Shaping an antibody against a Blautia PTS sugar transporter

How do you cover a greasy patch of protein without stranding the polar groups around it? That is the problem at this site on a PTS sugar transporter from Blautia, where helices display leucines and isoleucines close to charged side chains, serines and a tyrosine. Burying hydrocarbon is generally favorable, but a polar group taken out of water needs a new partner.

None of these binders has been made or assayed; all structures and outcomes are computed.

The target, possibly a single domain of the transporter: MITRKIKIETISKVKDFVNEISKVDVNADLSNPDRRYIVDAKSILGILSLDISHVMNLTIYDEEKNAGKYEKIFEEFGVRDNN

The starting antibody Fv: VH: EVQLVESGGGLVQPGGSLRLSCAASGFTFTLPMIHWVRQAPGKGLEWVASIIDALDMISYADSVKGRFTISADTSKNTAYLQMNSLRAEDTAVYYCARTDFGGPPGTAILYWGQGTLVTVSS VL: DIQMTQSPSSLSASVGDRVTITCRASQSVTFFLAWYQQKPGKAPKLLIYSADNLQSGVPSRFSGSRSGTDFTLTISSLQPEDFATYYCQQSFTLPFTFGQGTKVEIK

The two are predicted to dock like this:
Amino acid sequence: MITRKIKIETISKVKDFVNEISKVDVNADLSNPDRRYIVDAKSILGILSLDISHVMNLTIYDEEKNAGKYEKIFEEFGVRDNN
Amino acid sequence: EVQLVESGGGLVQPGGSLRLSCAASGFTFTLPMIHWVRQAPGKGLEWVASIIDALDMISYADSVKGRFTISADTSKNTAYLQMNSLRAEDTAVYYCARTDFGGPPGTAILYWGQGTLVTVSS
Amino acid sequence: DIQMTQSPSSLSASVGDRVTITCRASQSVTFFLAWYQQKPGKAPKLLIYSADNLQSGVPSRFSGSRSGTDFTLTISSLQPEDFATYYCQQSFTLPFTFGQGTKVEIK
């Protein structure tokens, strides 16, 4: 499965994110770093229940070799590590 | 210090119409989900409708779909419930309620108005 | 639609008693379960959010817990001001649904 750090930050980006993640034909989950709450990444109510102002973990249930299929999502919402 | 104040309730005949208003004060209208929740006399709470205006999301209970319309004017910090084709079973106290996202308390309804009574009777 | 089944419908207890109210969801709502208190003639007040988090300003004698689709509100030592009706509510999916309520009366 593919896991990436993302930021959504604003409500307008929630709409954009859901539009993009809805095109994904496999399951996807979203969580904050503490992983206390894991939600359906395609659910607007699920996303809004999380702290969207901080980094989140996006998990796409696909093989890492297929990560290129999701590059638009990773480019739009991805977060790069400092190290 | 966030307050929700409902208005527009009253007595109306079956088949009639009313427009309820929910004026919010205290804070900016950021990322809120506005609800209408009703309570018939001596009965429990029933969700009626919700709007997230910033996302163009609107949803209705089946019992009111096609008859009620929820809307919001964020420039006035006000939500509305237009109620048409009213029936006796619509008699209730109507609460305006608000969910703030992006932190505690998640998707729970934190703020409630004091309610406005709608009576549908001959 | 997700049905929320609350039990009991009513109970009587003495000041100082431990009170437990349960709520069962007809399907998974994950953690999206809230508890509200409503006193006669008043609007509901949020007590517990996300199944087990105490809302700010709510006395610590109130607590919530989850086991699968079963949710519990507990009042550890009932006080006279806790005479009210209590509702659970799921906010996992629309339509949002409430339990039918539990009326708590003090003996």

Numbering runs sequentially along each chain, not by an antibody scheme. Binder residues are marked heavy or light, and all others belong to the target. Each trial is compared with the working design, the best so far.

1. What comes of combining heavy F101L, G102D and T107V with light F92Y? In CDR-H3, heavy Phe101 rests on target Leu48, heavy Gly102 grazes Leu50 and Asp51, and heavy Thr107 meets Ser49. Light Phe92 just reaches Leu45. Prediction: Affinity falls, and the starting design stays. Heavy Leu101 and Val107 keep the old partners, as does light Tyr92, while heavy Asp102 finds no lasting contact. An acid near target Asp51 may be repelled, but the four swaps cannot be judged separately.

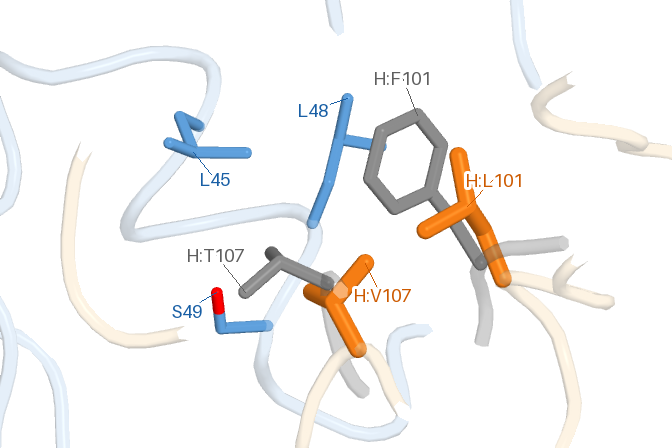
Heavy T107V and F101L beside target Leu45, Leu48 and Ser49, with old side chains gray, new ones orange and target residues blue. Only one of the repeated predictions is pictured each time, with dashes for its possible hydrogen bonds; only those that persist from model to model count as bonds in the text.

2. How does the design respond to heavy I52D with light F31S? Heavy Ile52 brushes target Leu48, and light Phe31 lies against Tyr37. Prediction: Affinity falls steeply, so both swaps are dropped. The variant has no reliable modelled placement from which to read contacts. Putting a charge beside a leucine while removing a large side chain elsewhere is a plausible cause.

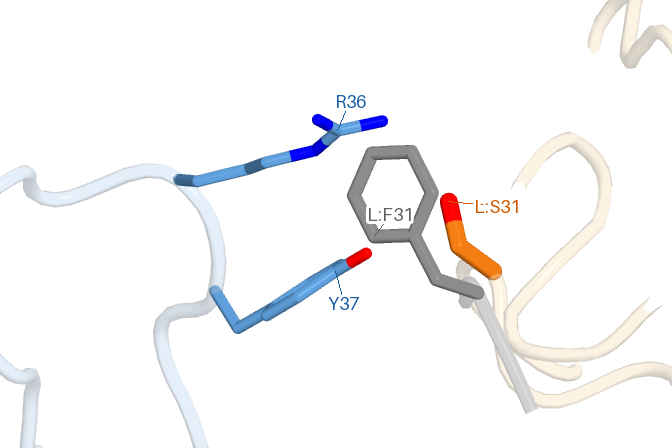
Light F31S near target Arg36 and Tyr37, with the variant laid onto the earlier design's pose.

3. What if heavy L31N and light F31Q put an amide in each chain's first CDR? Heavy Leu31 contacts target Ile11, and light Phe31 contacts Tyr37. Prediction: Affinity is about level, and the working design is unchanged. Both amides retain those partners, which suggests that neither position strictly requires a hydrophobic side chain.

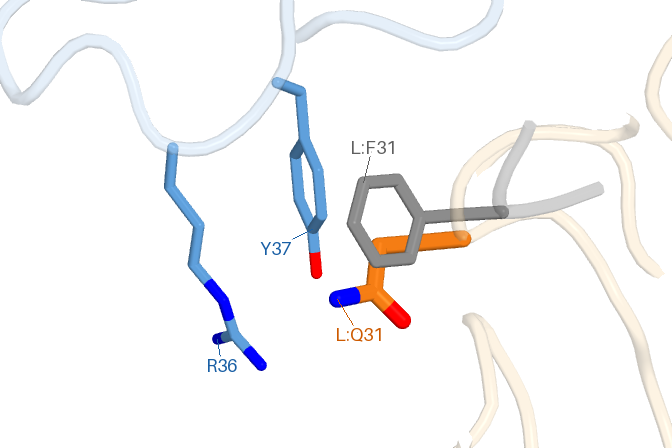
Light F31Q with target Arg36 and Tyr37.

4. Where do heavy L55I and light F96P lead? Heavy Leu55, in CDR-H2, sits on target Ile11, while light Phe96, in CDR-L3, covers Leu45. Prediction: The pair makes affinity fall and is set aside. The modelled complex is too uncertain for its contacts to explain why. Isoleucine branches closer to the backbone than leucine, and proline restricts the backbone itself, so either might distort a loop.

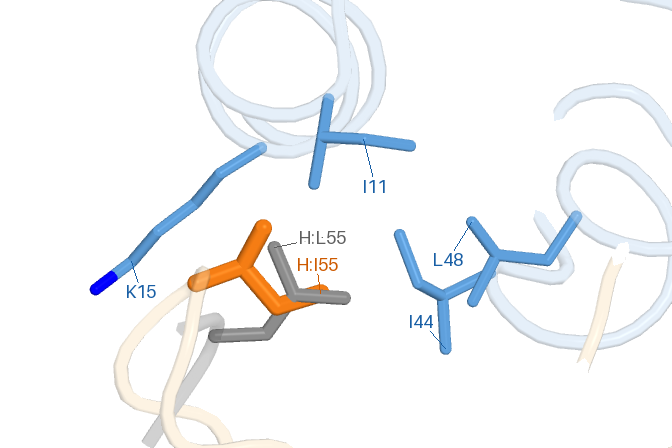
Heavy L55I among target Ile11, Lys15, Ile44 and Leu48.

5. What is the effect of heavy M57F with light N53Q? Heavy Met57 leans on target Ile44, and light Asn53 hydrogen-bonds to Tyr37. Prediction: Affinity hardly moves, and neither swap is adopted. Heavy Phe57 only skims Ile44, while light Gln53 gives up the hydrogen bond and grazes Arg36. The original contacts may contribute only modestly.

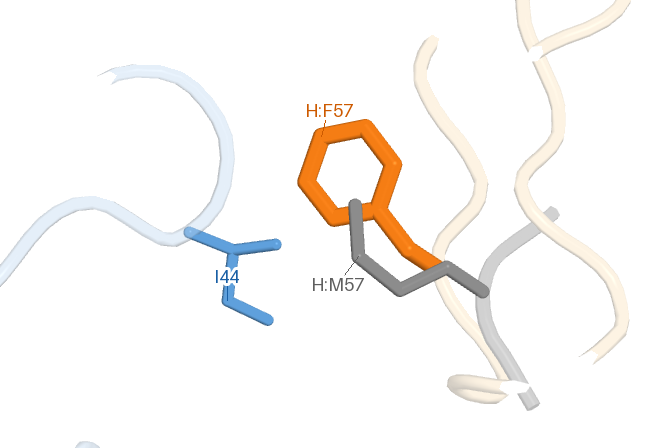
Heavy M57F next to target Ile44.

6. What happens when heavy T107A and light T30S trim two threonines? Heavy Thr107 presses on target Ser49, whereas light Thr30 has no consistent partner. Prediction: Affinity rises, and both swaps enter the working design. Heavy Ala107 lightly touches Leu45 and Ser49, and light Ser30 just reaches Arg36 and Ile38. These faint contacts explain little, though smaller side chains might let the loops settle closer.

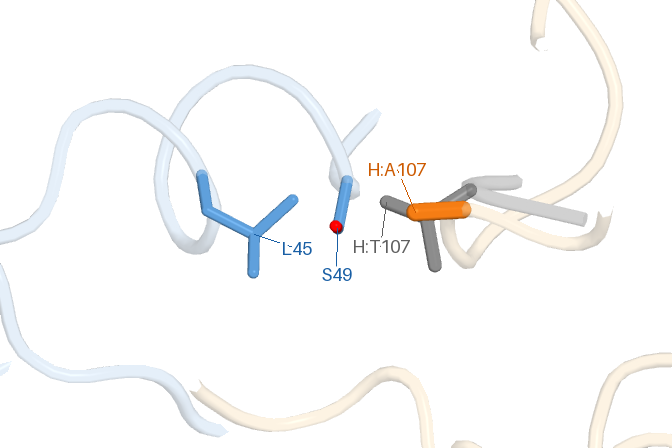
Heavy T107A with target Leu45 and Ser49.

7. How do heavy D56H and light S91T fare? Heavy Asp56 forms a salt bridge with target Lys15, and light Ser91 brushes Leu45. Prediction: There is a fall in affinity, so the pair is discarded. Neither new residue holds a contact, although light Ser50 and Asn53 pick up Tyr37. Histidine cannot supply a negative charge, making the lost salt bridge the likeliest cause, but the threonine could contribute.

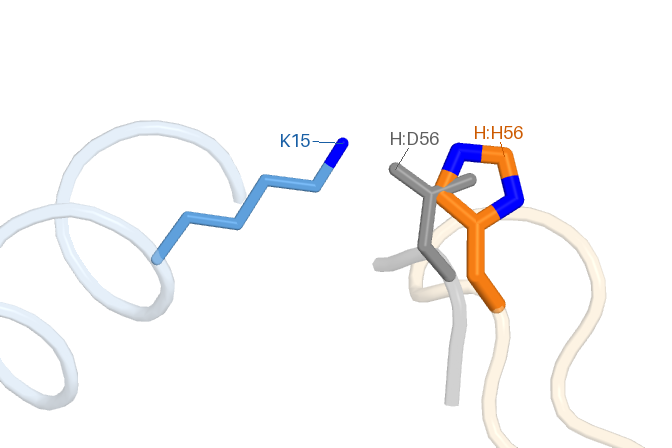
Heavy D56H and target Lys15.

8. What follows from heavy P105S plus light F96W? Heavy Pro105 lies against target Tyr37, and light Phe96 against Leu45. Prediction: Affinity falls, leaving the working design as it is. Heavy Ser105 loses touch with the target, light Trp96 only grazes Leu45, and heavy Gly106 loses its backbone hydrogen bond to Ser49. Light Leu94 does gain contact with Leu45. The proline may brace CDR-H3, or tryptophan may be too bulky for its space.

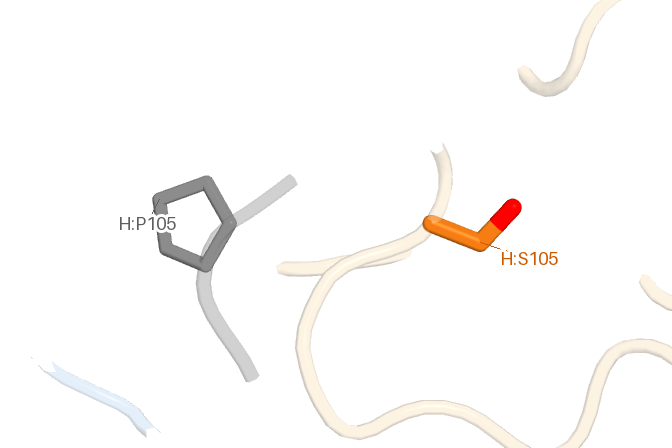
Heavy P105S, with the old binder laid onto the new pose and no target residue near enough to draw.

9. Does light F92V make a difference by itself? Light Phe92 has only glancing contact with target Ile38 and Leu45. Prediction: Affinity holds roughly steady, and the swap is not taken up. Light Val92 skims Val39 and Leu45, while light Leu94 settles on Leu45. The ring appears to add little in this setting.

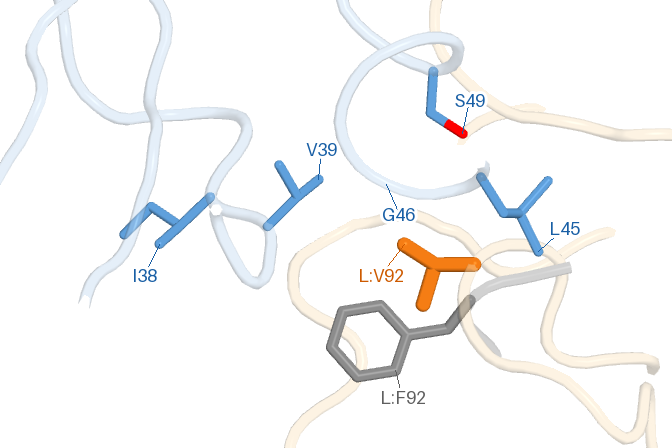
Light F92V with target Ile38, Val39, Leu45, Gly46 and Ser49.

10. What does heavy L31R do in CDR-H1? In the working design, heavy Leu31 touches target Ile11 and Leu48. Prediction: With arginine, affinity falls, so leucine stays. Heavy Arg31 keeps Ile11 but not Leu48, and heavy Met33 comes away from Leu45. Since asparagine is tolerated in trial 3, the trouble is probably charge or length rather than polarity alone.

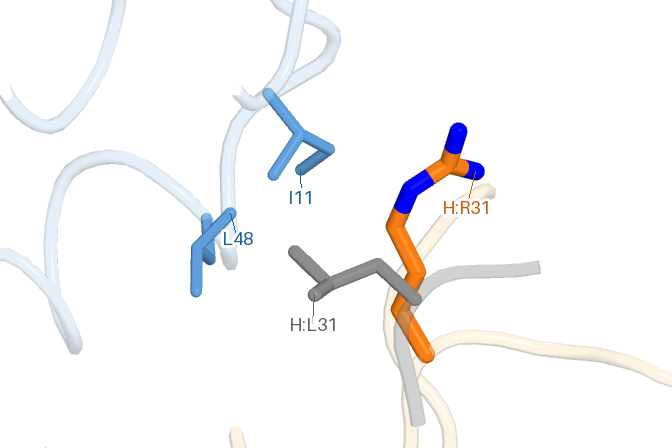
Heavy L31R beside target Ile11 and Leu48.

11. What is the result of heavy F101G? The ring of heavy Phe101 spans target Leu45 and Leu48. Prediction: Affinity falls sharply, and the ring is retained. Heavy Gly101 makes only faint contact with Leu48, Leu50, Asp51 and Ile52 of the target. New contacts elsewhere, including heavy Met33 on Leu48, do not compensate. Glycine probably leaves the leucines poorly covered and loosens the loop.

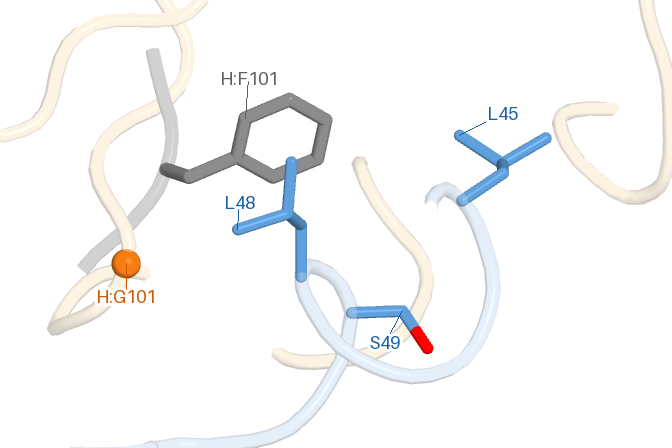
Heavy F101G with target Leu45, Leu48 and Ser49.

12. How does the added hydroxyl of light F31Y play out? Light Phe31 rests against target Arg36 and Tyr37. Prediction: Affinity rises, and tyrosine joins the working design. Light Tyr31 has the same partners, so the contacts do not explain the gain. A ring with a polar tip may better suit these partly polar neighbors.

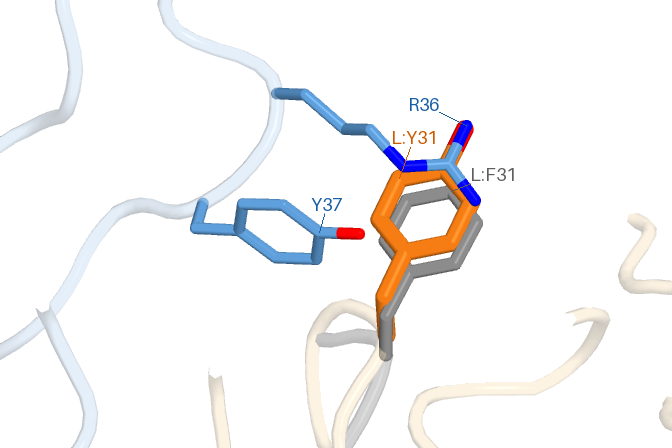
Light F31Y alongside target Arg36 and Tyr37.

13. What about the adjacent swap, light F32Q? Light Phe32 lies across target Tyr37, Val39 and Ser49. Prediction: Affinity falls a long way, and the working design stands. Light Gln32 hydrogen-bonds to Ser49 but loses the ring's packing. Heavy Ala54 also loses its backbone hydrogen bond to Lys15, and heavy Leu55 leaves Leu48. In these surroundings, the new bond apparently cannot repay the losses.

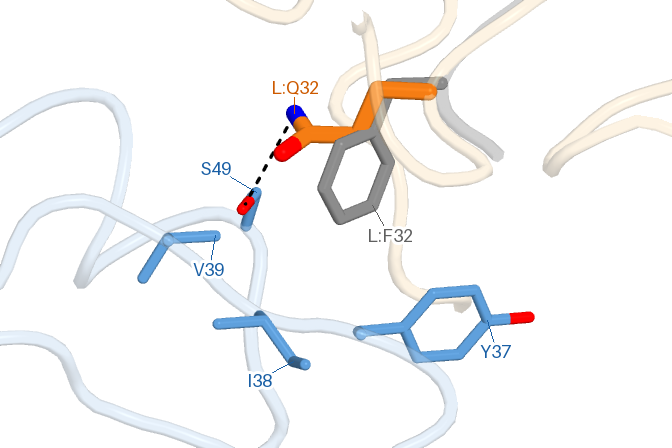
Light F32Q with target Tyr37, Ile38, Val39 and Ser49.

14. What happens with heavy L31F and light S91G? Heavy Leu31 contacts target Ile11 and Leu48, while light Ser91 skims Leu45. Prediction: A large fall in affinity rules out the pair. Heavy Phe31 meets Ile11 and Val14, and light Gly91 grazes Ser49. Meanwhile heavy Met33 loses Leu45, and heavy Leu55 loses Ile11 and Leu48. The larger ring may push its neighbors off the helices, although the glycine could share the blame.

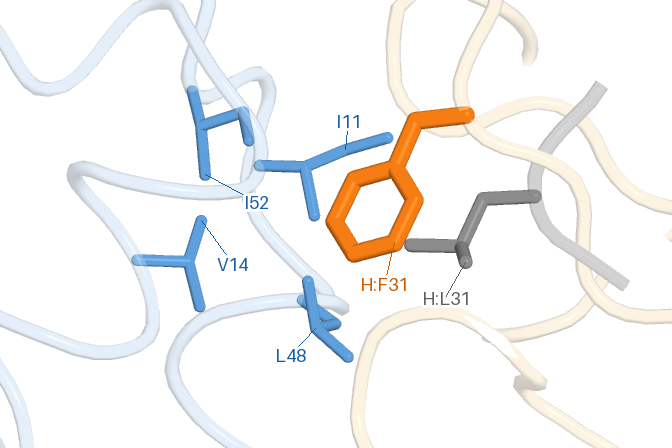
Heavy L31F among target Ile11, Val14, Leu48 and Ile52.

15. How do heavy A54W, M57W, P105S and G106Q act together? The backbones of heavy Ala54 and Gly106 hydrogen-bond to target Lys15 and Ser49, respectively. Heavy Met57 touches Ile44, and heavy Pro105 touches Tyr37. Prediction: Affinity falls heavily, and none is kept. Heavy Trp54 meets Val14 and Lys15, and heavy Trp57 holds Ile44, but both hydrogen bonds disappear. Heavy Ser105 disengages, heavy Gln106 makes only glancing contacts, and heavy Leu55 trades Ile11 and Leu48 for Ile44. Crowding in CDR-H2 and a reshaped CDR-H3 are both plausible.

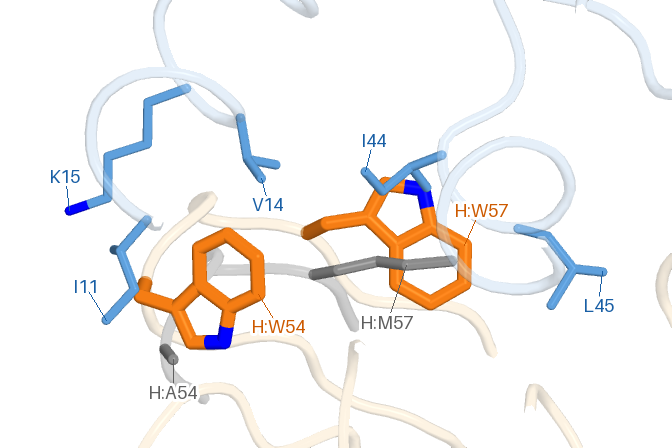
Heavy A54W and M57W with target Ile11, Val14, Lys15, Ile44 and Leu45.

16. What comes of heavy I52L and G102S together with light F32Q and F92V? Heavy Ile52 brushes target Ile44 and Leu48, and heavy Gly102 brushes Asp51. Light Phe32 covers Tyr37, Val39 and Ser49, while light Phe92 grazes Ile38 and Leu45. Prediction: Affinity rises, and all four swaps pass into the working design. Light Gln32 rests on Val39 and hydrogen-bonds to Ser43 and the backbone of Asp40. Light Val92 sits against Asp40, its backbone bonding to Ser43. Heavy Leu52 only skims Leu48, and heavy Ser102 has no stable partner. Elsewhere, heavy Ala107 closes on Leu45, while light Tyr31 leaves Arg36. Neither light swap helps alone, so context matters. Perhaps valine makes room for glutamine to reach new partners, though the heavy swaps may also contribute.

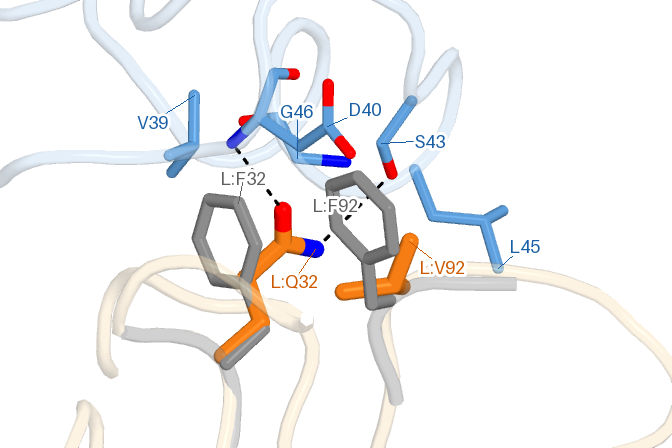
Light F32Q and F92V with target Val39, Asp40, Ser43, Leu45 and Gly46, the old binder laid onto the new pose.

17. Where do heavy G106N and light S30T take the design? The backbone of heavy Gly106 hydrogen-bonds to target Ser49. Light Ser30 now bonds to Asp29 and lies against Val39 and Asp40. Prediction: Affinity falls steeply, and both are rejected. Heavy Asn106 touches Ser49 without the bond, which passes to heavy Ala107. Light Thr30 keeps its packing but bonds to the Ile38 backbone instead of Asp29. Heavy Phe101, Pro105 and Ala107 lose their packing against Ser49, Tyr37 and Leu45, respectively. CDR-H3 may need a shape that glycine allows, though neither swap is isolated here.

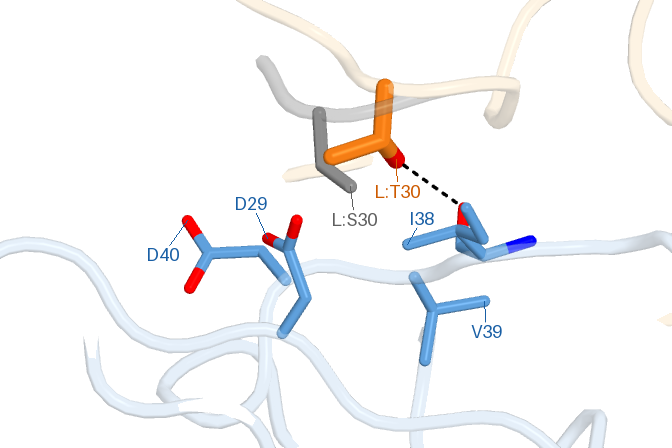
Light S30T with target Asp29, Ile38, Val39 and Asp40.

The best design overall comes from trial 16, with predicted affinity far above that of the start and a confidently modelled interface. It carries heavy I52L, G102S and T107A, and light T30S, F31Y, F32Q and F92V.

Its sequence: VH: EVQLVESGGGLVQPGGSLRLSCAASGFTFTLPMIHWVRQAPGKGLEWVASILDALDMISYADSVKGRFTISADTSKNTAYLQMNSLRAEDTAVYYCARTDFSGPPGAAILYWGQGTLVTVSS VL: DIQMTQSPSSLSASVGDRVTITCRASQSVSYQLAWYQQKPGKAPKLLIYSADNLQSGVPSRFSGSRSGTDFTLTISSLQPEDFATYYCQQSVTLPFTFGQGTKVEIK

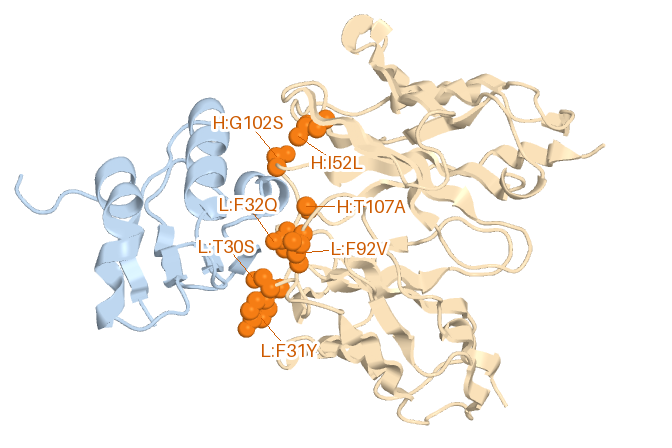
The final complex, with the target pale blue, the binder pale orange and side chains that differ from the start as orange spheres.

What does this target want? The predictions favor a fitted hydrophobic cover for its helices. Heavy Phe101 lies over Leu45 and Leu48, with heavy Met33, heavy Ala107 and light Phe96 also around Leu45. Heavy Leu55 covers Ile11 and Leu48, and heavy Met57 meets Ile44. They also favor keeping heavy Pro105 against Tyr37, heavy Gly106 for its backbone bond to Ser49, and probably an acid at heavy 56.

Along the polar edge, the predictions favor tyrosine at light 31 and hydrogen bonds to Asp29, Asp40 and Ser43, supplied by light Ser30, light Gln32 and the backbone of light Val92. That glutamine is favored only with its companion swaps, so they are best treated as a set.

The clearest things to avoid are stripping the side chain from heavy 101, placing arginine at heavy 31 and making light F32Q alone. More tentatively, since the evidence comes from combined swaps, the predictions argue against extra bulk over the helices, acids at heavy 52 or 102, and replacing heavy Pro105, heavy Gly106 or light Phe96.